Fitting a nanobody to a strand-and-loop surface of glucokinase

How can a protein grip a surface of beta strands and loops where hydrophobic side chains, bare glycines and charged groups lie side by side? That is the problem posed by this site on glucokinase from Bacillaceae, and the binder is a 120-residue nanobody. None of these binders has been made or assayed, and all structures and binding effects are computed predictions.

Target sequence: MAEKWLVGVDLGGTTTKLAFISLYGEILHKWEIPTDVSDEGKNITVNIAKAIDAKLEELGHSKSEIIGIGMGHLVRLTLPLA

Starting nanobody: QVQLVETGGGLVQAGGSLRLSCAASGNISSIFVMGWFRQAPGKQRELVAAITGGGTTNYADSVKGRFTISRDNTKGSVYLQMNSLKPEDTAVYYCAAVTLGRGLKSDVYWGRGTQVTVSS

Co-folded model of the target and the binder:
């Protein structure tokens, strides 16, 4: 019964946009975080991971419901979560 | 801007095997997930299996251990190996591709479907 979701990421210089996307292509949730460009952007990936975890917790969903993450303007290879 | 063509469906006896293929064309570089859905008469379309560009797979509980999804990222093709087929697997099988573009524009593309019929 658990639905499986995808995460879309649109990394911008000022804001990073995030979405949960169904396997039917529907945008289920959309939000954004600041892009931390300090220290040559070393925190960008960590902040994306934290934002995904925080949003899942807010919505009452677990990480096991995410099967892939894609970048909307970069190489579209979806990396597995660790 | 993505076209999907399924092949490999047909009639098979229970316990048998089939291999479905789905060829993608068009703007395939935008695809980040491909998968198979099925729809039996009188039922809603349901997920069977999905595979990401990174190779992460997801299966419906009813097909785990019997079906295997695989993908050739260089060709934009996805395959479904169906073993130990049962009459309840009878359905039209649809290939699907989920794309992701700038601004988180997401679209889904569907093939026309291929009939799989499993006789008892």
């Amino acid at each position: 019964m658990a639905e499986k979701w995808l995460v879309g990421v649109d990394l911008g210089g000022t804001t990073t946009k995030l979405a949960f996307i169904s396997l039917y292509g529907e945008i289920l949730h959309k939000w954004e975080i600041p892009t931390d460009v300090s220290d040559e952007g070393k925190n960008i990936t960590v902040n994306i991971a934290k934002a995904i975890d925080a949003k899942l917790e807010e919505l009452g969903h677990s990480k096991s419901e995410i099967i892939g993450i894609g970048m909307g303007h970069l190489v579209r290879l979806t990396l597995p979560l660790a | 801007q993505v076209q999907l063509v399924e092949t490999g469906g047909g009639l098979v006896q229970a316990g048998g095997s089939l291999r479905l293929s789905c060829a993608a064309s068009g703007n395939i570089s935008s695809i980040f997930v491909m998968g198979w859905f099925r729809q039996a008469p009188g039922k809603q379309r349901e997920l069977v299996a999905a595979i990401t560009g990174g190779g992460t797979t997801n299966y419906a509980d009813s097909v785990k251990g019997r079906f295997t999804i695989s993908r050739d990222n260089t060709k934009g093709s996805v395959y479904l190996q169906m073993n130990s087929l049962k009459p309840e697997d009878t359905a039209v099988y649809y290939c699907a591709a989920v794309t992701l573009g700038r601004g988180l524009k997401s679209d889904v593309y569907w093939g026309r479907g291929t009939q799989v019929t499993v006789s008892s």

Numbering runs sequentially along each chain, with no antibody scheme. Mutations are always in the binder, and each trial is compared with the baseline, the best design so far.

Q: Ser30 in CDR1 has no steady target contact, and Gly101 in CDR3 grazes target Gly72. What follows from serine 30 to proline with glycine 101 to serine?

A: Predicted binding is essentially unchanged, and neither mutation is kept. Pro30 finds no partner and Ser101 still only grazes Gly72, although binder Arg45 loses a backbone hydrogen bond to target Tyr24.

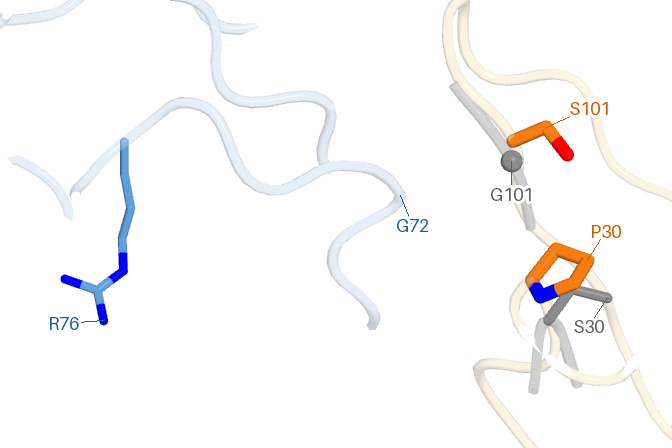
Serine 30 to proline and glycine 101 to serine near target Gly72 and Arg76, with old side chains gray, new ones orange and target residues blue. Dashes in these pictures mark polar contacts in a single prediction; the text goes by what most predictions agree on, which may be fewer bonds.

Q: Ile31 in CDR1 also lacks a steady contact. How does isoleucine 31 to arginine fare?

A: It is predicted to weaken binding. No reliable bound arrangement emerges, and the contacts do not explain why.

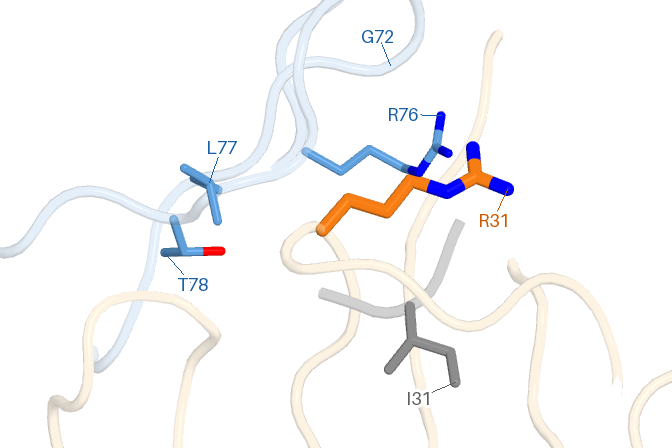
Isoleucine 31 to arginine, overlaid on the baseline pose near target Gly72, Arg76, Leu77 and Thr78.

Q: Val33 in CDR1 rests against target Leu6, while Ala50 in CDR2 brushes target Leu23 and Ile67. What about valine 33 to tryptophan with alanine 50 to tyrosine?

A: The pair comes out behind in the prediction, with no dependable pose. Either ring, or both, may crowd a space suited to small side chains.

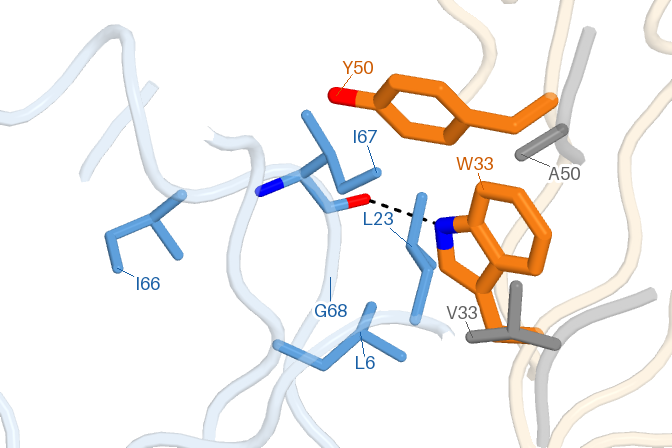
Valine 33 to tryptophan and alanine 50 to tyrosine, with target Leu6, Leu23 and Ile67.

Q: Thr52 in CDR2 lightly touches target Ile67 and Gly68. What does threonine 52 to arginine do?

A: It is predicted to diminish binding sharply, and the model cannot place the binder with confidence. A long, charged side chain probably fits poorly against this uncharged stretch.

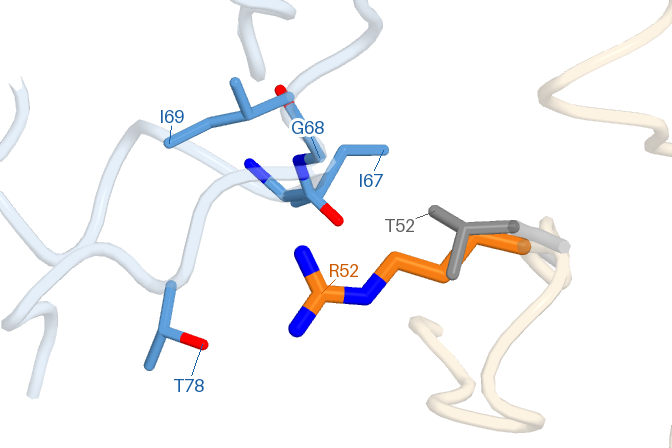
Threonine 52 to arginine beside target Ile67, Gly68 and Ile69.

Q: Nearby, Asn58 lies against target Lys4 and Ile67. What happens with threonine 52 to isoleucine plus asparagine 58 to tyrosine?

A: Together they are predicted to weaken binding, leaving the pose uncertain. Both add bulk around target Ile67, but this trial cannot separate their effects.

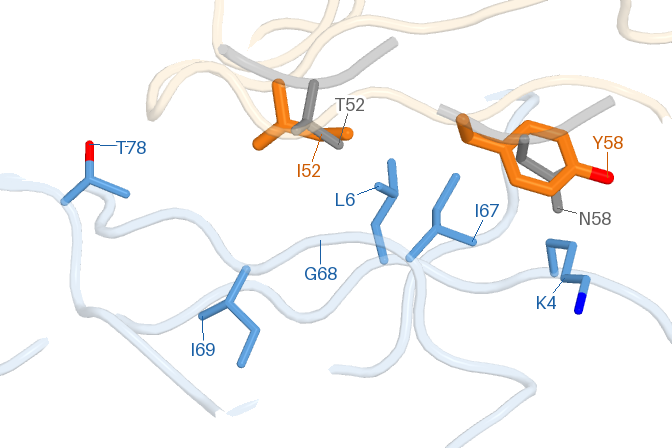
Threonine 52 to isoleucine and asparagine 58 to tyrosine, with target Lys4, Ile67 and Gly68.

Q: Leu104 in CDR3 nestles among target Gly8, Val9, Asp10, Lys17, Leu18, Ala19 and Lys30. How does leucine 104 to tryptophan compare?

A: Tryptophan comes out behind in the prediction and yields no trustworthy pose. Small Gly8 and Ala19 likely leave a hollow that holds leucine more easily than a broad, rigid ring system.

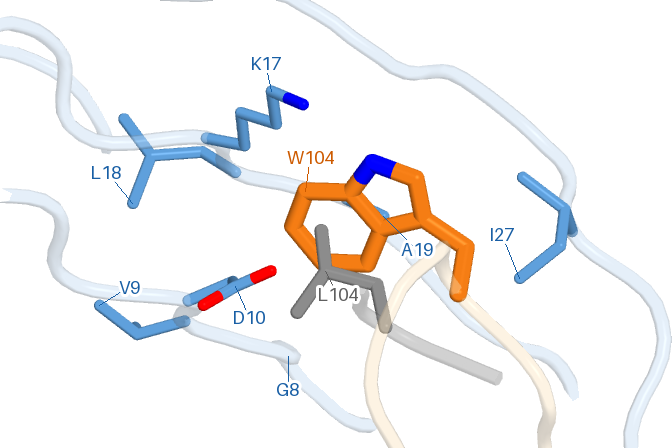
Leucine 104 to tryptophan among target Gly8, Asp10, Lys17 and Ala19.

Q: Val33 contacts target Leu6, and Arg102 in CDR3 leans on target His73. What comes of valine 33 to proline with arginine 102 to histidine?

A: The combination is predicted to diminish binding, and the pose becomes unreliable. Proline could distort the backbone, or histidine could lack arginine's reach and charge.

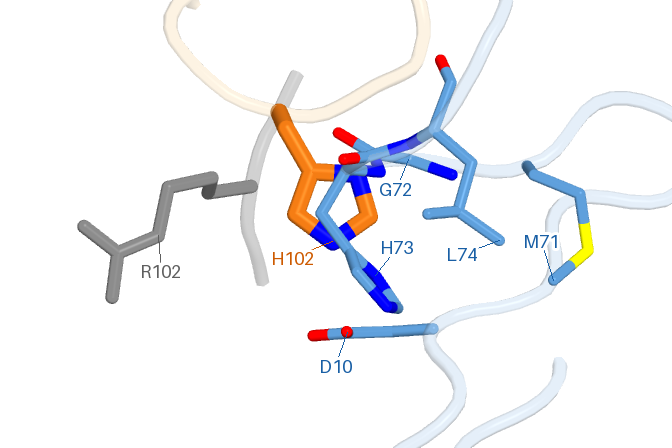
Arginine 102 to histidine, overlaid on the baseline pose near target Asp10, Gly72 and His73.

Q: Leu104 occupies its hollow, and Ser106 in CDR3 touches target Ile21. What is the effect of leucine 104 to valine with serine 106 to arginine?

A: This variant comes out far behind in the prediction, without a settled pose. Valine may underfill the hollow, and arginine may bring charge to a hydrophobic patch; either could be responsible.

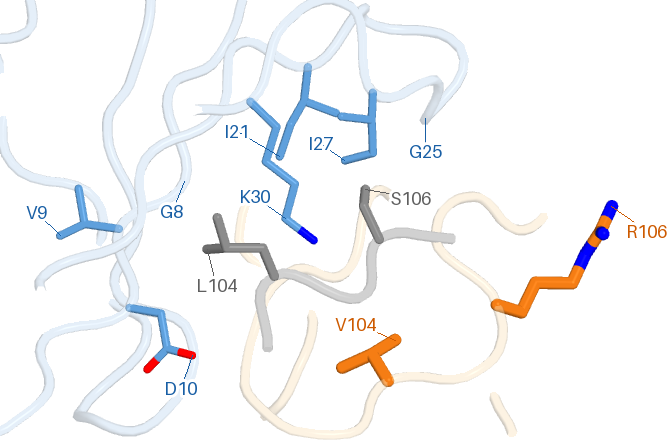
Leucine 104 to valine and serine 106 to arginine, overlaid on the baseline pose near target Gly8, Val9 and Ile21.

Q: Gly103 in CDR3 makes a backbone hydrogen bond to target Asp10, while Val33 meets target Leu6. What about valine 33 to isoleucine with glycine 103 to arginine?

A: These mutations are predicted to weaken binding, and no convincing pose results. Crowding at Leu6 or lost loop flexibility could account for it.

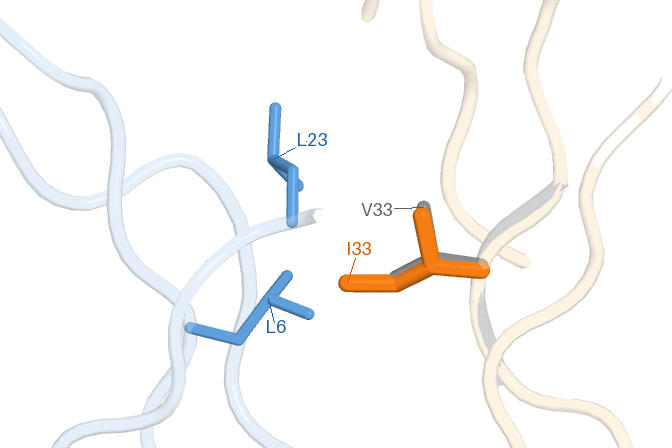
Valine 33 to isoleucine, overlaid on the baseline pose with target Leu6 and Leu23.

Q: Phe32 in CDR1 lies on target Leu6 and Gly70. What does phenylalanine 32 to aspartate do?

A: It is predicted to weaken binding greatly, with no reliable placement. The ring probably shields a nonpolar patch, where a carboxylate would shed water without gaining a partner.

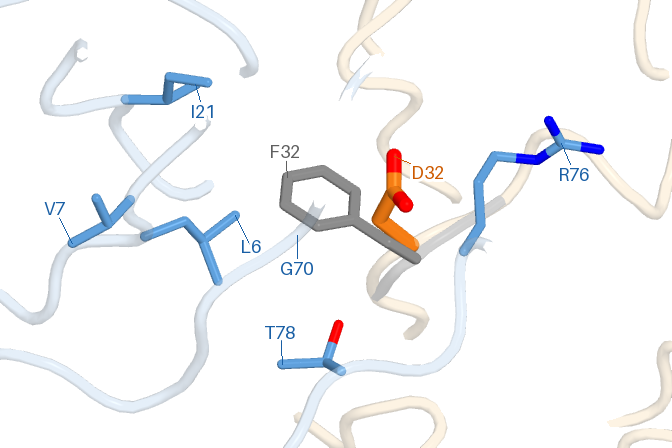
Phenylalanine 32 to aspartate, with target Leu6, Ile21 and Gly70.

Q: Ser29 in CDR1 makes no lasting contact. How does serine 29 to aspartate fare?

A: It comes out level in the prediction and is not kept. Asp29 just reaches target Arg76, apparently too loosely to matter, while binder Phe37 loses contact with target Leu23.

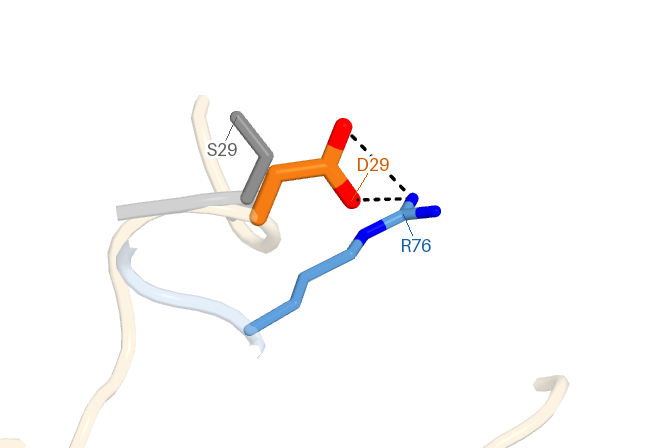
Serine 29 to aspartate near target Arg76.

Q: Ser106 sits against target Ile21. What follows from serine 106 to leucine?

A: Leucine is predicted to strengthen binding and enters the baseline. It contacts target Ile21 and Ile27, plausibly covering hydrophobic surface that serine leaves exposed.

Other contacts shift too. Binder Leu47 gains packing and a backbone hydrogen bond with target Tyr24, while binder Arg45 loses its bond there. Binder Phe32 trades target Gly70 for Ile21, and binder Phe37 leaves target Leu23.

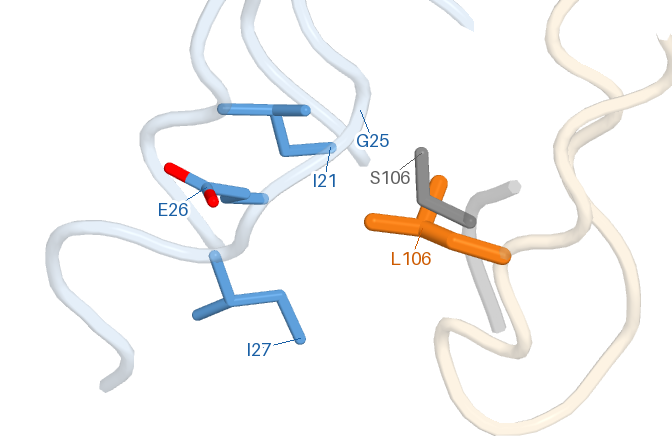
Serine 106 to leucine, with target Ile21, Gly25 and Ile27.

Q: In this baseline, Thr52 rests on target Ile67. What does threonine 52 to isoleucine do alone?

A: It comes out far behind in the prediction, with an uncertain pose. Since arginine also fares badly, the position may need threonine's small size or its hydroxyl, despite the hydrophobic neighbor.

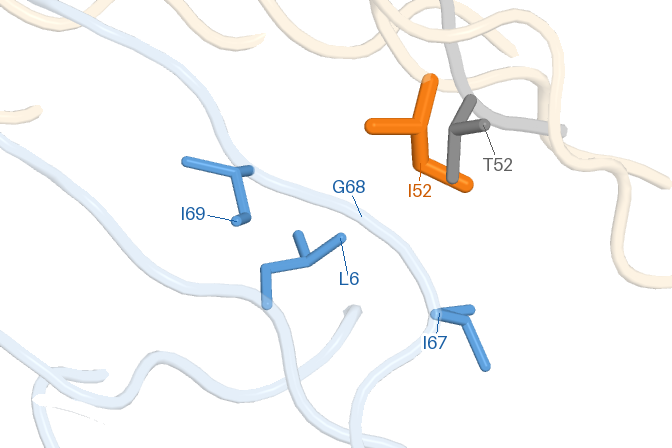
Threonine 52 to isoleucine beside target Leu6, Ile67 and Gly68.

Q: Leu104 still sits between the target strands carrying Gly8 and Ala19. What about leucine 104 to isoleucine?

A: The swap is predicted to diminish binding severely, and no dependable pose is found. Isoleucine matches leucine's size but branches nearer the backbone, so shape seems decisive, consistent with the tryptophan and valine variants.

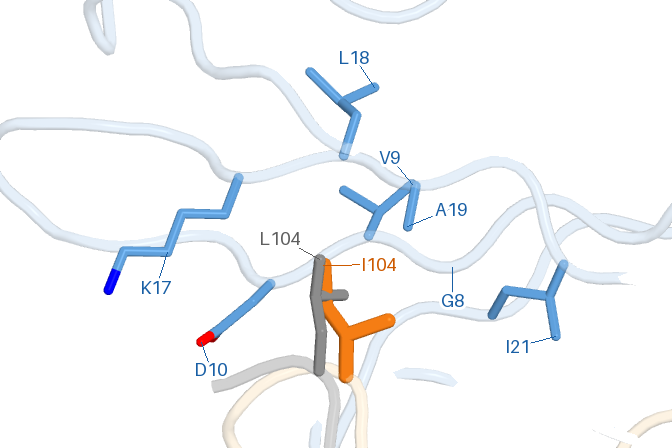
Leucine 104 to isoleucine among target Gly8, Val9, Lys17 and Ala19.

Q: Gly103 bonds to target Asp10 through its backbone. How does glycine 103 to lysine compare?

A: Predicted binding holds about steady, so glycine stays. The bond survives, as it needs no particular side chain. However, binder Arg102 loses a salt bridge with Asp10 and a hydrogen bond to target Leu11, and binder Leu100 leaves target Gly8. Lysine's acceptability hints that isoleucine 33 hurt the earlier pair, without proving it.

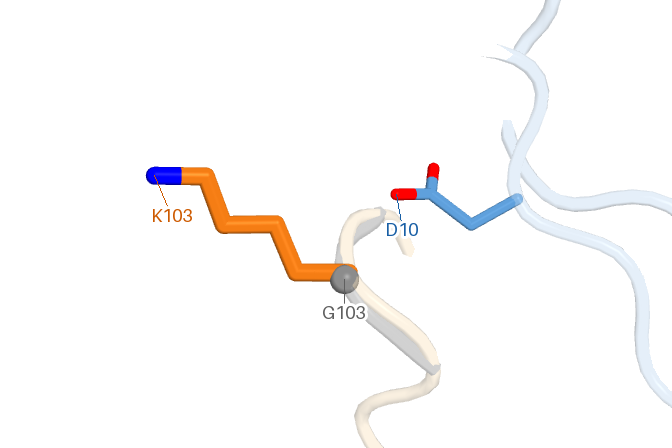
Glycine 103 to lysine beside target Asp10.

Q: Thr52 contacts target Ile67, and Leu100 in CDR3 covers target Gly8, Gly70, Met71 and Gly72. What comes of threonine 52 to tyrosine with leucine 100 to valine?

A: The pair is predicted to weaken binding substantially and gives no credible pose. Valine may fall short of the glycine-rich surface, but the other replacements at 52 suggest tyrosine alone could suffice.

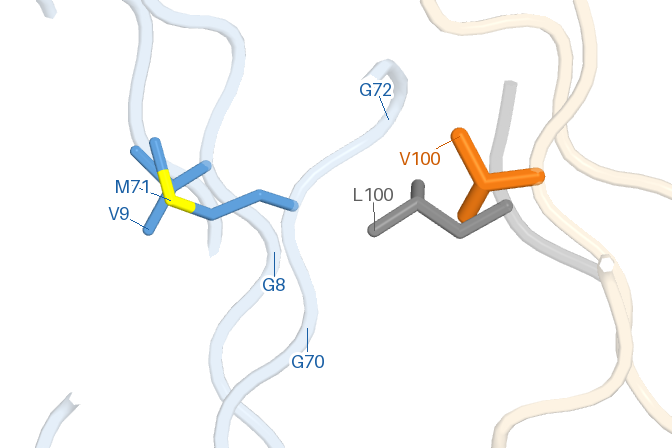
Leucine 100 to valine, overlaid on the baseline pose with target Gly8, Gly70, Met71 and Gly72.

Q: In CDR3, Val98 now touches target Gly25, and Asp107 has no steady contact. What happens with valine 98 to tyrosine plus aspartate 107 to asparagine?

A: The pair is predicted to boost binding, and both join the baseline. Tyr98 packs against target Leu6 and Leu23 and hydrogen-bonds to the Leu23 backbone. Asn107 finds no partner, so tyrosine is the likelier contributor, though removing a charge could also matter. Binder Phe32 returns from target Ile21 to Gly70, and binder Arg102 loses target Leu11 and His73.

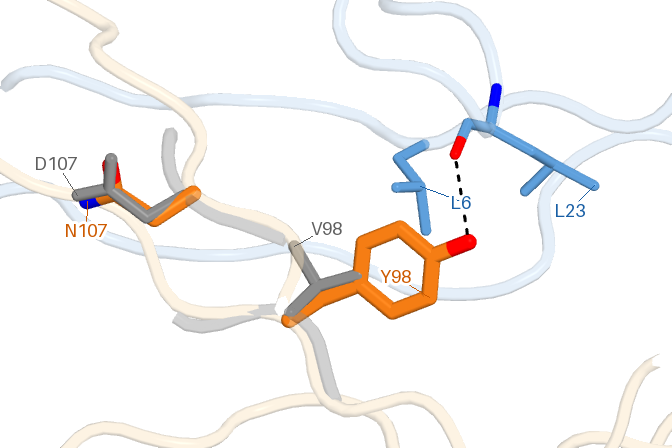
Valine 98 to tyrosine and aspartate 107 to asparagine near target Leu6 and Leu23, with the old binder overlaid on the new pose.

Q: Leu106 now contacts target Leu6, Ile21 and Gly25. What does leucine 106 to lysine do?

A: Lysine comes out far behind in the prediction and is dropped. It touches Gly25 and hydrogen-bonds to its backbone, but abandons Leu6 and Ile21. Binder Arg102 regains target Leu11 and His73, while binder Leu100 loses target Gly72. The new polar bonds apparently cannot repay the lost hydrophobic packing.

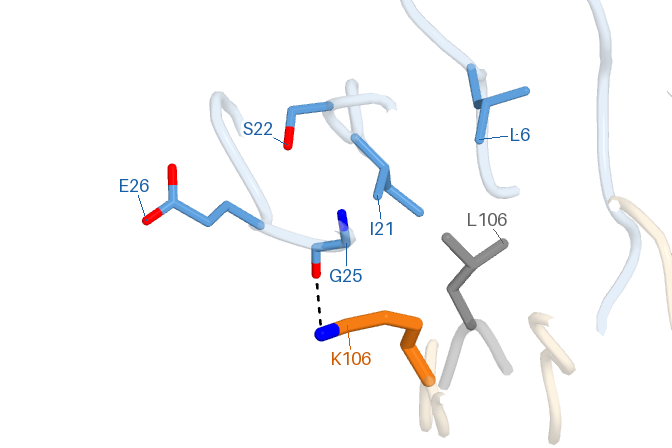
Leucine 106 to lysine, with target Leu6, Ile21 and Gly25.

Q: Tyr98 meets target Leu6 and Leu23 and bonds to the latter's backbone. How does tyrosine 98 to methionine fare?

A: Methionine comes out ahead in the prediction and is kept. It gives up the hydrogen bond but contacts target Leu6, Leu23 and Gly25. A flexible, nonpolar chain probably follows this surface more closely than a rigid ring.

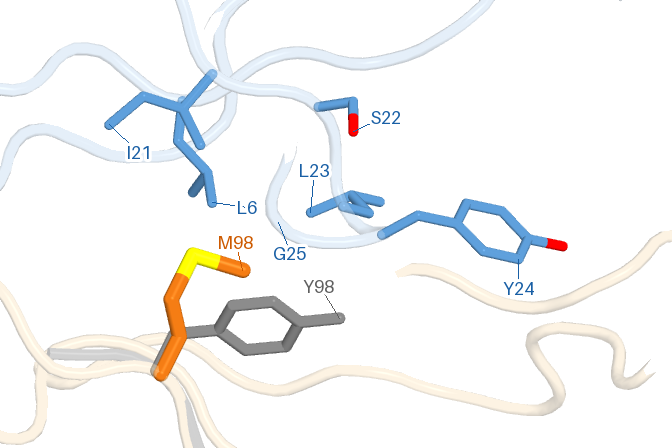
Tyrosine 98 to methionine near target Leu6, Leu23 and Gly25, with the old binder overlaid on the new pose.

The best design overall carries valine 98 to methionine, serine 106 to leucine and aspartate 107 to asparagine. It is predicted to bind far more strongly than the start, with moderate confidence in the modelled interface.

Final nanobody: QVQLVETGGGLVQAGGSLRLSCAASGNISSIFVMGWFRQAPGKQRELVAAITGGGTTNYADSVKGRFTISRDNTKGSVYLQMNSLKPEDTAVYYCAAMTLGRGLKLNVYWGRGTQVTVSS

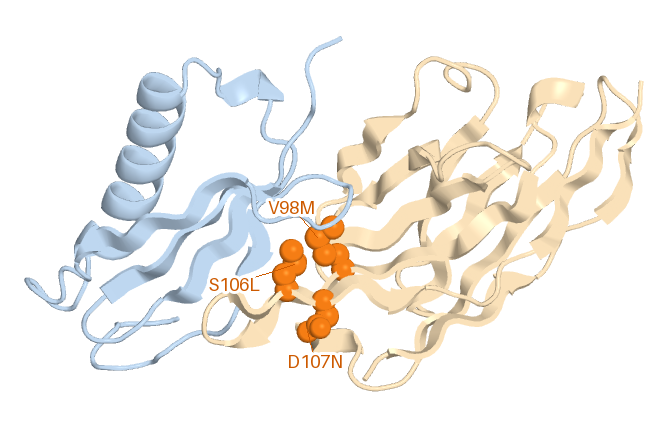
The final complex, with the target pale blue, the binder pale orange and side chains that differ from the start as orange spheres.

For this target, the predictions favor well-fitted hydrophobic side chains: leucine at binder 104 in the hollow by target Gly8 and Ala19, leucine at 106 against target Ile21, methionine at 98 against target Leu6 and Leu23, and phenylalanine at 32 over target Leu6 and Gly70. They also favor small threonine at 52 beside target Ile67. Binder Val33 and Leu100 seem worth keeping, though they are changed only in pairs. Backbone hydrogen bonds from binder Leu47 to target Tyr24 and binder Gly103 to target Asp10 round out the modelled interface.

The predictions disfavor charge at binder 32 and 106, arginine at 31, larger residues at 52, and even a modest change of shape at 104. At both 98 and 106, they prefer nonpolar packing to an extra hydrogen bond.